User: My target is a bacterial anti-sigma factor antagonist: MPNYEANYEKIEEDIIKINLKGFLDAHTASDFEDLLTKLIDDGNIKFLVDLNELDYISSTGLGVFMGYIEQIRDKGGDIKFVNVPKNIYKIFSVLGFSTIYEIYDKKDKAVKNF

My starting nanobody is: QVQLQESGGGLVQAGGSLRLSCAASGNISSIKEAGWYRQAPGKERELVASIFRERTFFYADSVKGRFTISRDNAKNTVYLQMNSLKPEDTAVYYCAANLDGGRGALSNFGDNMDYWGQGTQVTVSS

The two are predicted to dock like this:
Amino acid sequence: MPNYEANYEKIEEDIIKINLKGFLDAHTASDFEDLLTKLIDDGNIKFLVDLNELDYISSTGLGVFMGYIEQIRDKGGDIKFVNVPKNIYKIFSVLGFSTIYEIYDKKDKAVKNF
Amino acid sequence: QVQLQESGGGLVQAGGSLRLSCAASGNISSIKEAGWYRQAPGKERELVASIFRERTFFYADSVKGRFTISRDNAKNTVYLQMNSLKPEDTAVYYCAANLDGGRGALSNFGDNMDYWGQGTQVTVSS
Repeated sequence: MPNYEANYEKIEEDIIKINLKGFLDAHTASDFEDLLTKLIDDGNIKFLVDLNELDYISSTGLGVFMGYIEQIRDKGGDIKFVNVPKNIYKIFSVLGFSTIYEIYDKKDKAVKNF
Repeated sequence: QVQLQESGGGLVQAGGSLRLSCAASGNISSIKEAGWYRQAPGKERELVASIFRERTFFYADSVKGRFTISRDNAKNTVYLQMNSLKPEDTAVYYCAANLDGGRGALSNFGDNMDYWGQGTQVTVSS
């Protein structure tokens, strides 16, 4: 039972797809923030976040996304979501994430809109 | 200084398995990121797999589902388990690592890893 796991891959020439698994909460958010910082420092600005295997996200976890979106967009990039589970989508809707971020059903549609 | 030493390479038949080890020694504070690269004759070196911190992984498409990277912090050792090997996996495999505090301006342009091993040959016969 991993509390948190991530993997990432480059798709197309310039999009980083990050797959989050398990729990993104106060205990694990720093690991994700460290990854995102590393990838941004390497020059990446286009992020597709796949939540298919994410079981839970806390306010601390949501805060990582909110803390980085402005700087990414200032560089001409974006953070987009795909495969958001129903329970997490309800949280996204209540907190206004669907008005801030583009959320897609399928990877291919998200990729086309970068 | 930090030294990385690979072991576990060799000759194996297609479909077989090998486990590479990369032991880190010297003045090691902690490994922030470690990875395995490979270079076949006449080709550029490519990243095969990496582990960032404890639980963040990267795998090249050509090895997904067949190779697994892991680490043992007590031994300062990083592993690459290679299953279902194919002749196209034949290459020299290099271990590379970054330590905490060793990023940014200290990286060589083109490669993000501060320390490199000498390489170990993996040959997969058909």

How does it sit?

Advisor: Mostly on its CDR2 loop. Numbering sequentially along each chain, binder Arg55 and Phe57 form backbone hydrogen bonds with the target strand at Ala6 and Tyr8, while Thr56 and Phe58 nestle against Tyr8. Binder Phe52 rests on a target helix at Asp34, Leu35 and Lys38. Salt bridges join binder Glu33, Arg53, Arg55 and Lys64 to target Lys38, Asp34, Glu5 and Glu9, respectively. All structures and mutation effects here are computed, not measured.

User: Would you expect p.Phe52Trp with p.Arg53His to destabilise the complex?

Advisor: Yes, it is likely much less stable. No reliable pose emerges, so new contacts are unknown. Tryptophan may crowd the helix, and histidine probably cannot keep the salt bridge to target Asp34.

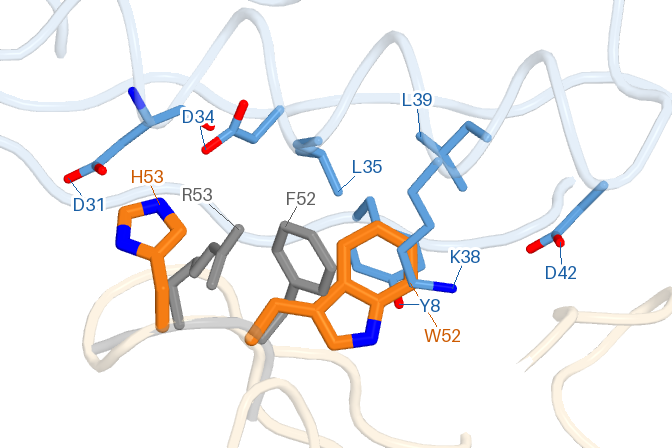
Mutations p.Phe52Trp and p.Arg53His overlaid on the earlier pose near target Asp34, Leu35 and Lys38, with old side chains gray, new ones orange and target residues blue. The close-ups each come from a single predicted structure, whose polar contacts are dashed; a bond that most other predictions lack is treated as absent in the text.

User: Does p.Phe52Trp with p.Asn112Lys strengthen predicted binding?

Advisor: No, it gets far weaker, again without a dependable pose. Binder Asn112 has no steady contact to lose, so suspicion falls on the tryptophan.

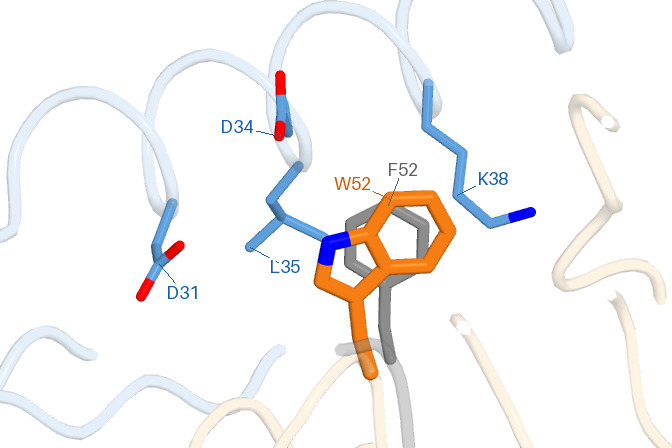
Mutation p.Phe52Trp near target Asp34, Leu35 and Lys38.

User: How does binding shift, if at all, with p.Arg53Asn and p.Arg55Asn?

Advisor: The prediction shifts upward, making this the working design. Binder Asn53 hydrogen-bonds to target Asp34, which gains a salt bridge from binder Lys32. Asn55 gives up the bridge to target Glu5 but keeps the backbone bond, touches Tyr4 and hydrogen-bonds to Asp31. Short polar side chains may fit better here than long arginines.

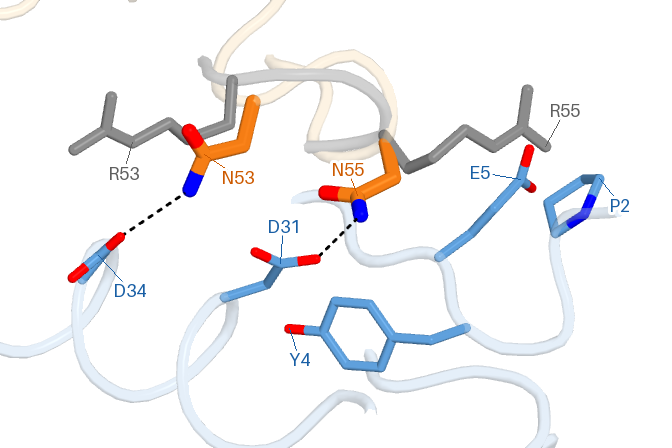
Mutations p.Arg53Asn and p.Arg55Asn near target Tyr4, Glu5, Asp31 and Asp34.

User: Would p.Gly101Ile with p.Phe109Ser destabilise the complex?

Advisor: Yes, it is likely destabilised. In CDR3, Ile101 only grazes target Asp34, and Ser109 loses the phenylalanine's faint contact with target Asp42. Such small differences hardly explain the drop.

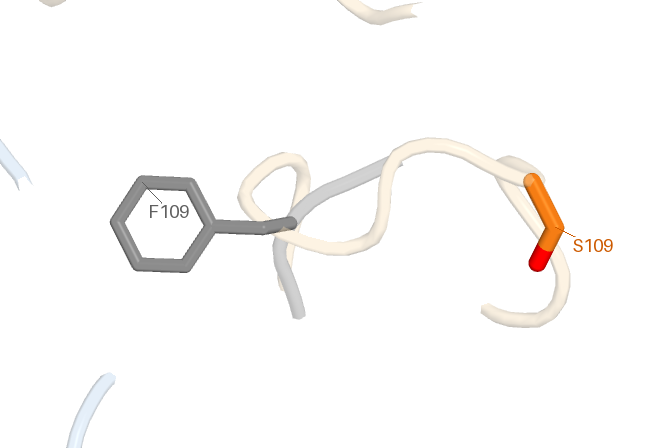
Mutation p.Phe109Ser, with the old binder overlaid on the new pose.

User: Do p.Lys32Arg, p.Phe52Leu and p.Phe57Trp together strengthen binding?

Advisor: No, predicted binding stays about the same, so the working design stands. Arg32 still pairs with target Asp34, Leu52 covers the same helix residues, and Trp57 keeps the strand bonds. Each preserves its predecessor's chemistry.

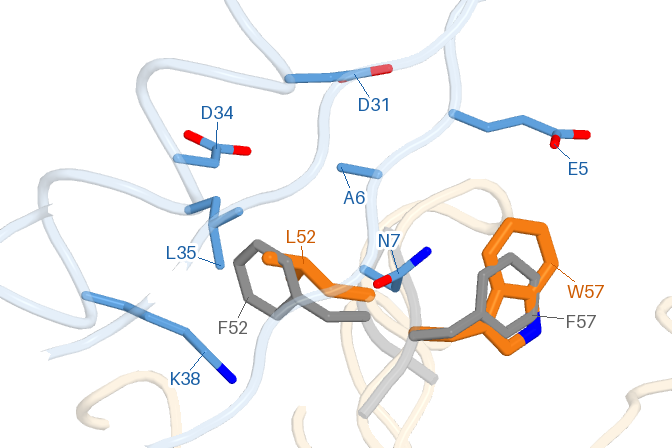
Mutations p.Phe52Leu and p.Phe57Trp near target Glu5, Ala6, Leu35 and Lys38.

User: How does binding shift with p.Phe57Ile and p.Phe109Gln?

Advisor: It is predicted to fall sharply, with no trustworthy pose. Binder Phe109 is peripheral, whereas Phe57 lies against target Glu5 and pairs with the strand. A flat ring may support that pairing better than branched isoleucine.

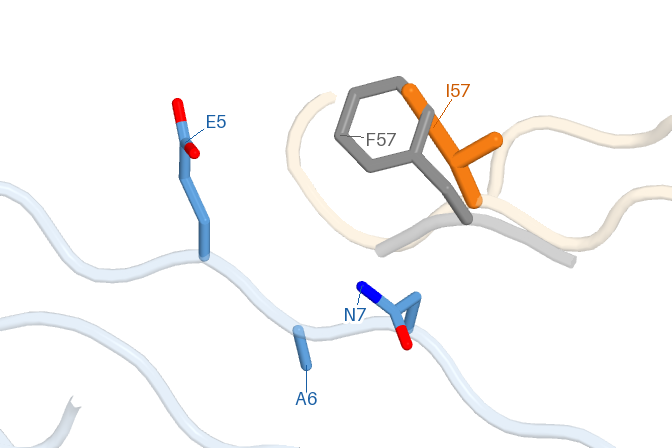
Mutation p.Phe57Ile near target Glu5, Ala6 and Asn7.

User: Would you expect p.Phe52Trp with p.Arg103Lys to destabilise the complex?

Advisor: Yes, likely severely, and the pose is unresolved. The swap at binder 103 is conservative and involves no steady contact. Three different pairings now implicate Trp52, although none isolates it.

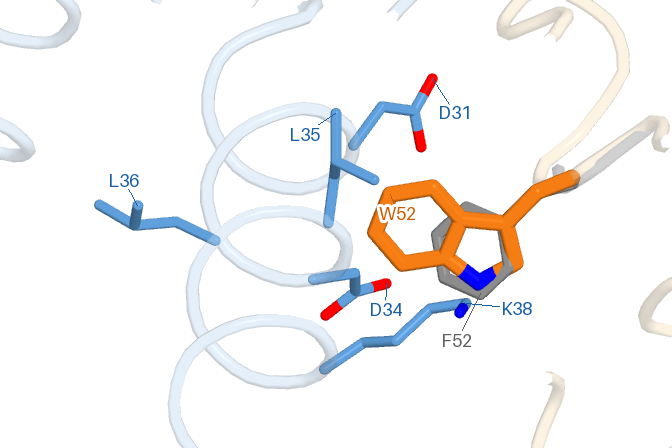
Mutation p.Phe52Trp overlaid on the earlier pose near target Asp34, Leu35 and Lys38.

User: Does p.Asn55Ser with p.Phe109Arg strengthen binding?

Advisor: No, modelled binding gets weaker. Ser55 keeps its contacts with target Tyr4 and Ala6 but seems too short to hydrogen-bond to Asp31. Arg109 loses the light touch on target Asp42, despite their opposite charges.

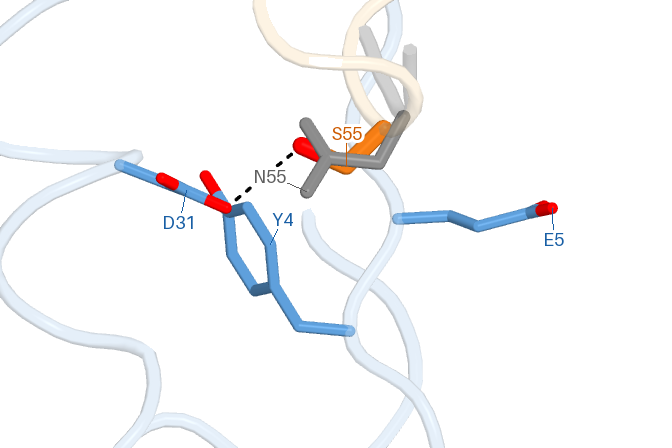
Mutation p.Asn55Ser near target Tyr4, Glu5 and Asp31.

User: Where does binding go with p.Thr56Asn, p.Phe58Tyr and p.Leu106Lys?

Advisor: Upward in the prediction, and all three join the working design. Asn56 trades target Ala6 and Tyr8 for a hydrogen bond to Tyr4, and Tyr58 keeps the ring's contacts with Tyr8 and Glu9. Position 106 leaves target Lys38 and brushes Asp41, an acidic neighbour that should suit lysine. Binder Asn55 loses its bond to target Asp31, so the gain is hard to assign.

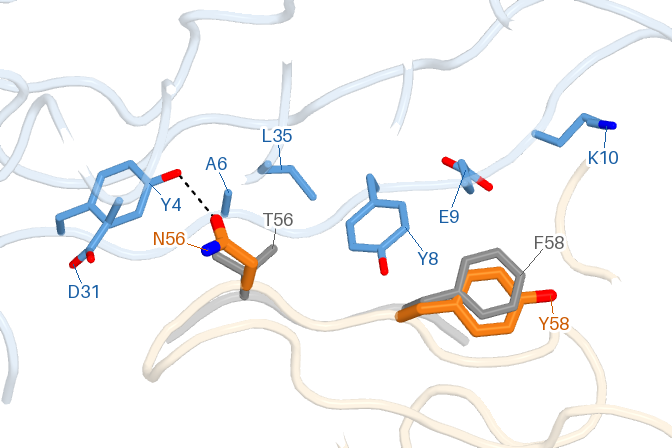
Mutations p.Thr56Asn and p.Phe58Tyr near target Tyr4, Tyr8, Glu9 and Leu35.

User: Would p.Gly101Ile with p.Ser107Leu destabilise the complex?

Advisor: Yes, it is likely strongly destabilised. The pose moves, Ile101 finds no steady partner, and Leu107 leans on target Lys38, whereas the serine skims Asp42. Two bulkier residues may reshape CDR3 unfavourably.

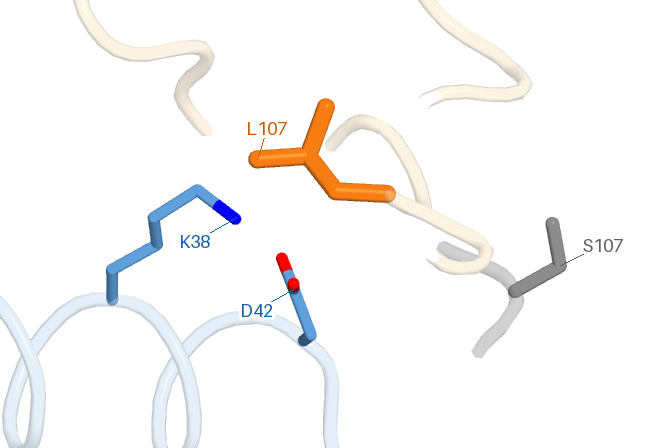
Mutation p.Ser107Leu near target Lys38 and Asp42, with the old binder overlaid on the new pose.

User: Does p.Gly102Ser with p.Ser107Leu strengthen binding?

Advisor: Yes, it is predicted to, and this becomes the working design. Here Leu107 settles against target Tyr8, a good hydrophobic partner, and its backbone hydrogen-bonds to Lys10 and Asp42. Binder Asn108 bonds to those two as well, and Lys106 meets Asp42. Ser102 has no steady contact but may help shape the loop.

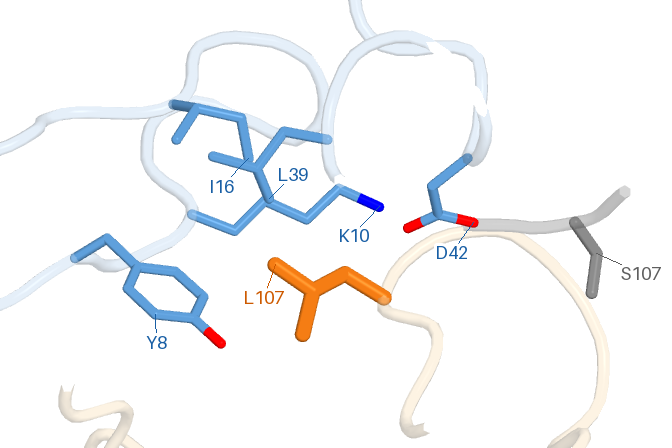
Mutation p.Ser107Leu near target Tyr8, Lys10 and Asp42, with the old binder overlaid on the new pose.

User: How does binding shift with p.Ala34Ile, p.Asn56Thr and p.Ala105Gly?

Advisor: The prediction shifts downward. Thr56 regains target Ala6 and Tyr8, and Asn55 regains Asp31, but binder Leu107 loses Tyr8 and Lys10. Gly105 drops a slight contact with target Lys38 and may loosen CDR3. Binder Ile34 makes no steady contact, though it could act indirectly.

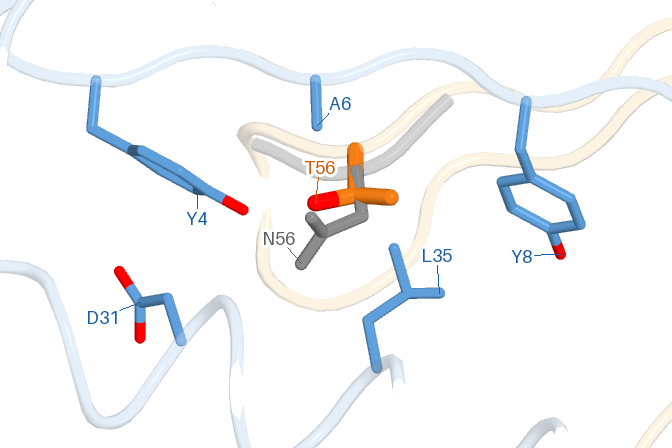
Mutation p.Asn56Thr near target Tyr4, Ala6, Tyr8 and Leu35.

User: Would you expect p.Gly101Ile with p.Ala105Gly to destabilise the complex?

Advisor: Yes, likely by a large margin. Ile101 reaches target Lys38 as position 105 leaves it, and binder Leu107 loses Tyr8, Lys10 and Asp42. Both Gly105 variants dislodge Leu107, suggesting that alanine steadies the loop.

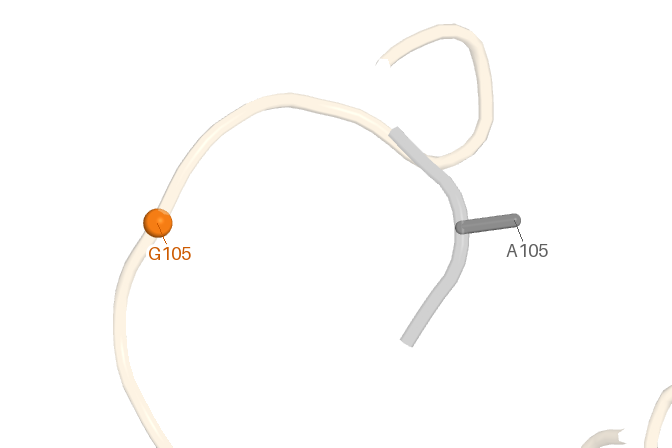
Mutation p.Ala105Gly, with the old binder overlaid on the new pose.

User: Do p.Asn56Ser, p.Phe57Asn and p.Tyr59Leu strengthen binding?

Advisor: No, predicted binding is far weaker, with no credible pose. All three originals touch the target's Tyr4 to Tyr8 strand, Tyr59 only lightly. Losing the ring at binder 57 is again a plausible cause.

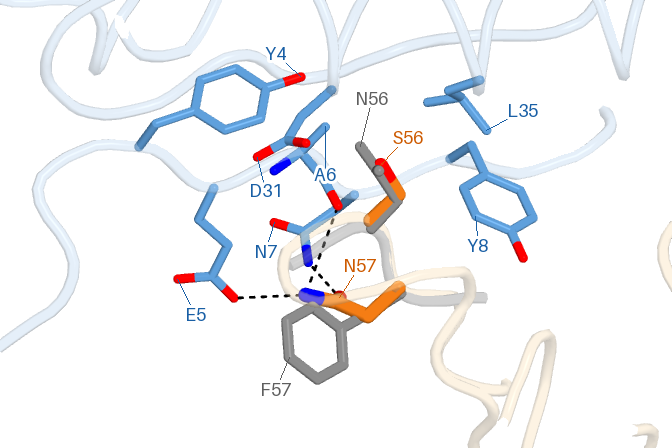
Mutations p.Asn56Ser and p.Phe57Asn near target Tyr4, Glu5, Ala6 and Leu35.

User: How does binding respond to p.Lys32Asn, p.Phe52Ile and p.Lys106Arg?

Advisor: It drops steeply in the prediction. Asn32 exchanges the salt bridge with target Asp34 for a hydrogen bond to Lys38, and Ile52 keeps only Lys38 of its helix contacts. Arg106 gains a bridge to target Asp42, but binder Leu107 and Asn108 both lose Lys10. The losses apparently outweigh the new charge pair.

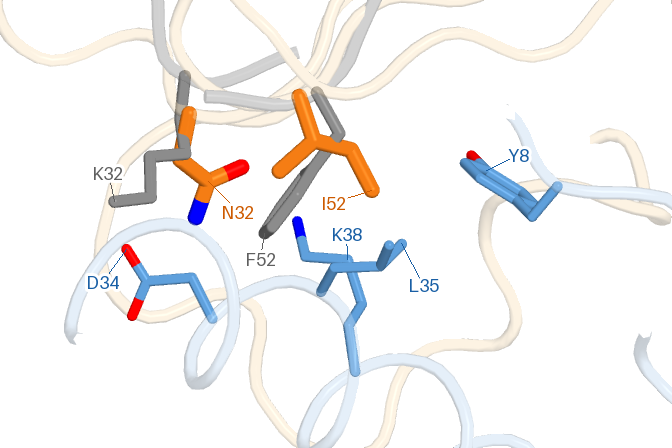
Mutations p.Lys32Asn and p.Phe52Ile near target Asp34, Leu35 and Lys38.

User: Would p.Phe52Leu, p.Tyr59Val and p.Asn108Thr destabilise the complex?

Advisor: Yes, likely greatly, and the pose changes. Thr108 loses the asparagine's hydrogen bonds to target Lys10, Asp42 and Asn44, Val59 leaves the strand, and Leu52 touches only Lys38. Since Leu52 is tolerated in an earlier variant, the missing amide at 108 is a likelier cause.

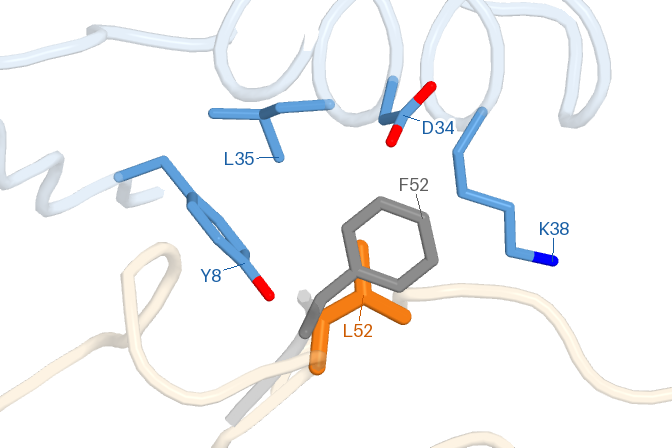
Mutation p.Phe52Leu near target Asp34, Leu35 and Lys38.

User: Do p.Asn56Thr, p.Gly101Ile and p.Asp114Glu strengthen binding?

Advisor: Yes, modelled binding strengthens, giving a new working design. Thr56 swaps target Tyr4 for Ala6 and Tyr8, binder Asn53 and Asn55 engage target Asp31, and Ile101 now lies against the helix at Asp34 and Thr37. Glu114 has no steady contact. Both p.Asn56Thr and p.Gly101Ile also appear in poorer variants, so their value seems to depend on context, perhaps on CDR3 staying seated.

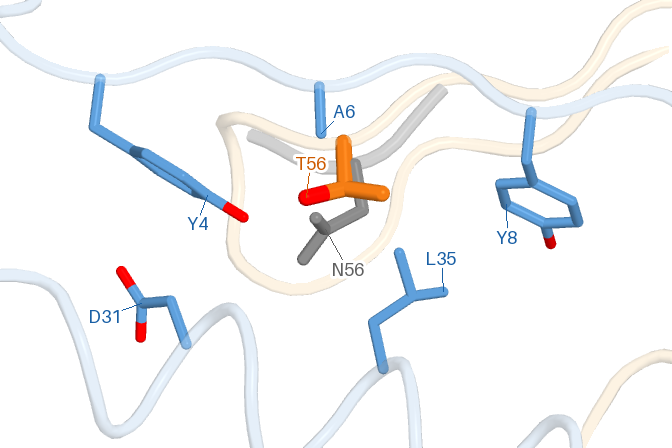
Mutation p.Asn56Thr near target Ala6, Tyr8, Asp31 and Leu35.

User: How does binding shift with p.Phe52Tyr, p.Asn55Gln and p.Ile101Leu?

Advisor: Far downward in the prediction, leaving the pose uncertain. Tyrosine adds a hydroxyl near target Leu35, glutamine lengthens the side chain bonded to Asp31, and leucine changes the shape against Thr37. Any of these could spoil a close fit.

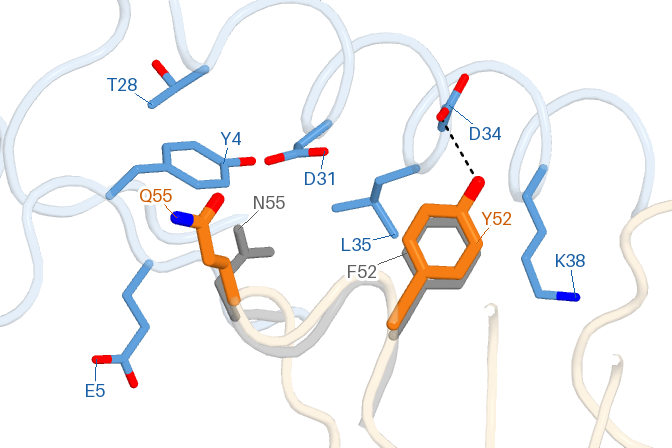
Mutations p.Phe52Tyr and p.Asn55Gln near target Tyr4, Asp31, Leu35 and Lys38.

User: Would you expect p.Phe57Trp with p.Tyr58Asp to destabilise the complex?

Advisor: Yes, likely drastically, and no convincing pose appears. Trp57 is tolerated earlier, which points toward Asp58: it removes a ring from target Tyr8 and brings negative charge near Glu9.

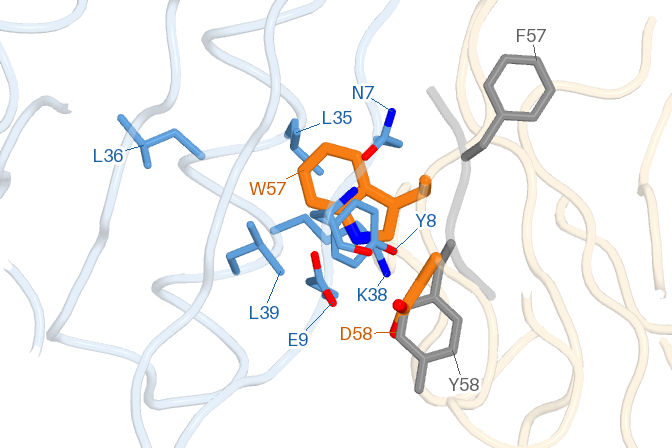
Mutations p.Phe57Trp and p.Tyr58Asp overlaid on the earlier pose near target Asn7, Tyr8 and Glu9.

User: Which design comes out best, and what does this target want?

Advisor: The best is the working design that adds p.Asn56Thr, p.Gly101Ile and p.Asp114Glu: QVQLQESGGGLVQAGGSLRLSCAASGNISSIKEAGWYRQAPGKERELVASIFNENTFYYADSVKGRFTISRDNAKNTVYLQMNSLKPEDTAVYYCAANLDISRGAKLNFGDNMEYWGQGTQVTVSS

It is predicted to bind far better than the start, with a confidently modelled interface.

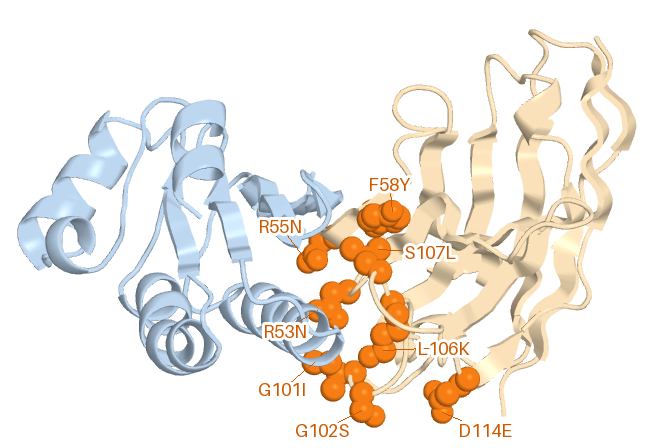
The final complex, with the target pale blue, the binder pale orange and side chains that differ from the start as orange spheres.

The predictions favor CDR2 paired with the target strand, with aromatic rings at binder 57 and 58, Thr56 against target Tyr8 and Leu35, and Phe52 on the helix. Binder Asn53 and Asn55 supply short hydrogen-bonding side chains for target Asp34 and Asp31, while binder Lys32, Glu33 and Lys64 complement the charges of target Asp34, Lys38 and Glu9.

They also favor a second grip through CDR3: hydrophobic Leu107 on target Tyr8, Lys106 beside Asp42, and Asn108 bonding to Lys10, Asp42 and Asn44. Ile101 suits the helix only in some combinations.

They disfavor variants with anything larger than phenylalanine at binder 52, no ring at 57 or 58, glycine at 105, or no amide at 108. These mutations all come in combinations, so each individual preference remains an inference.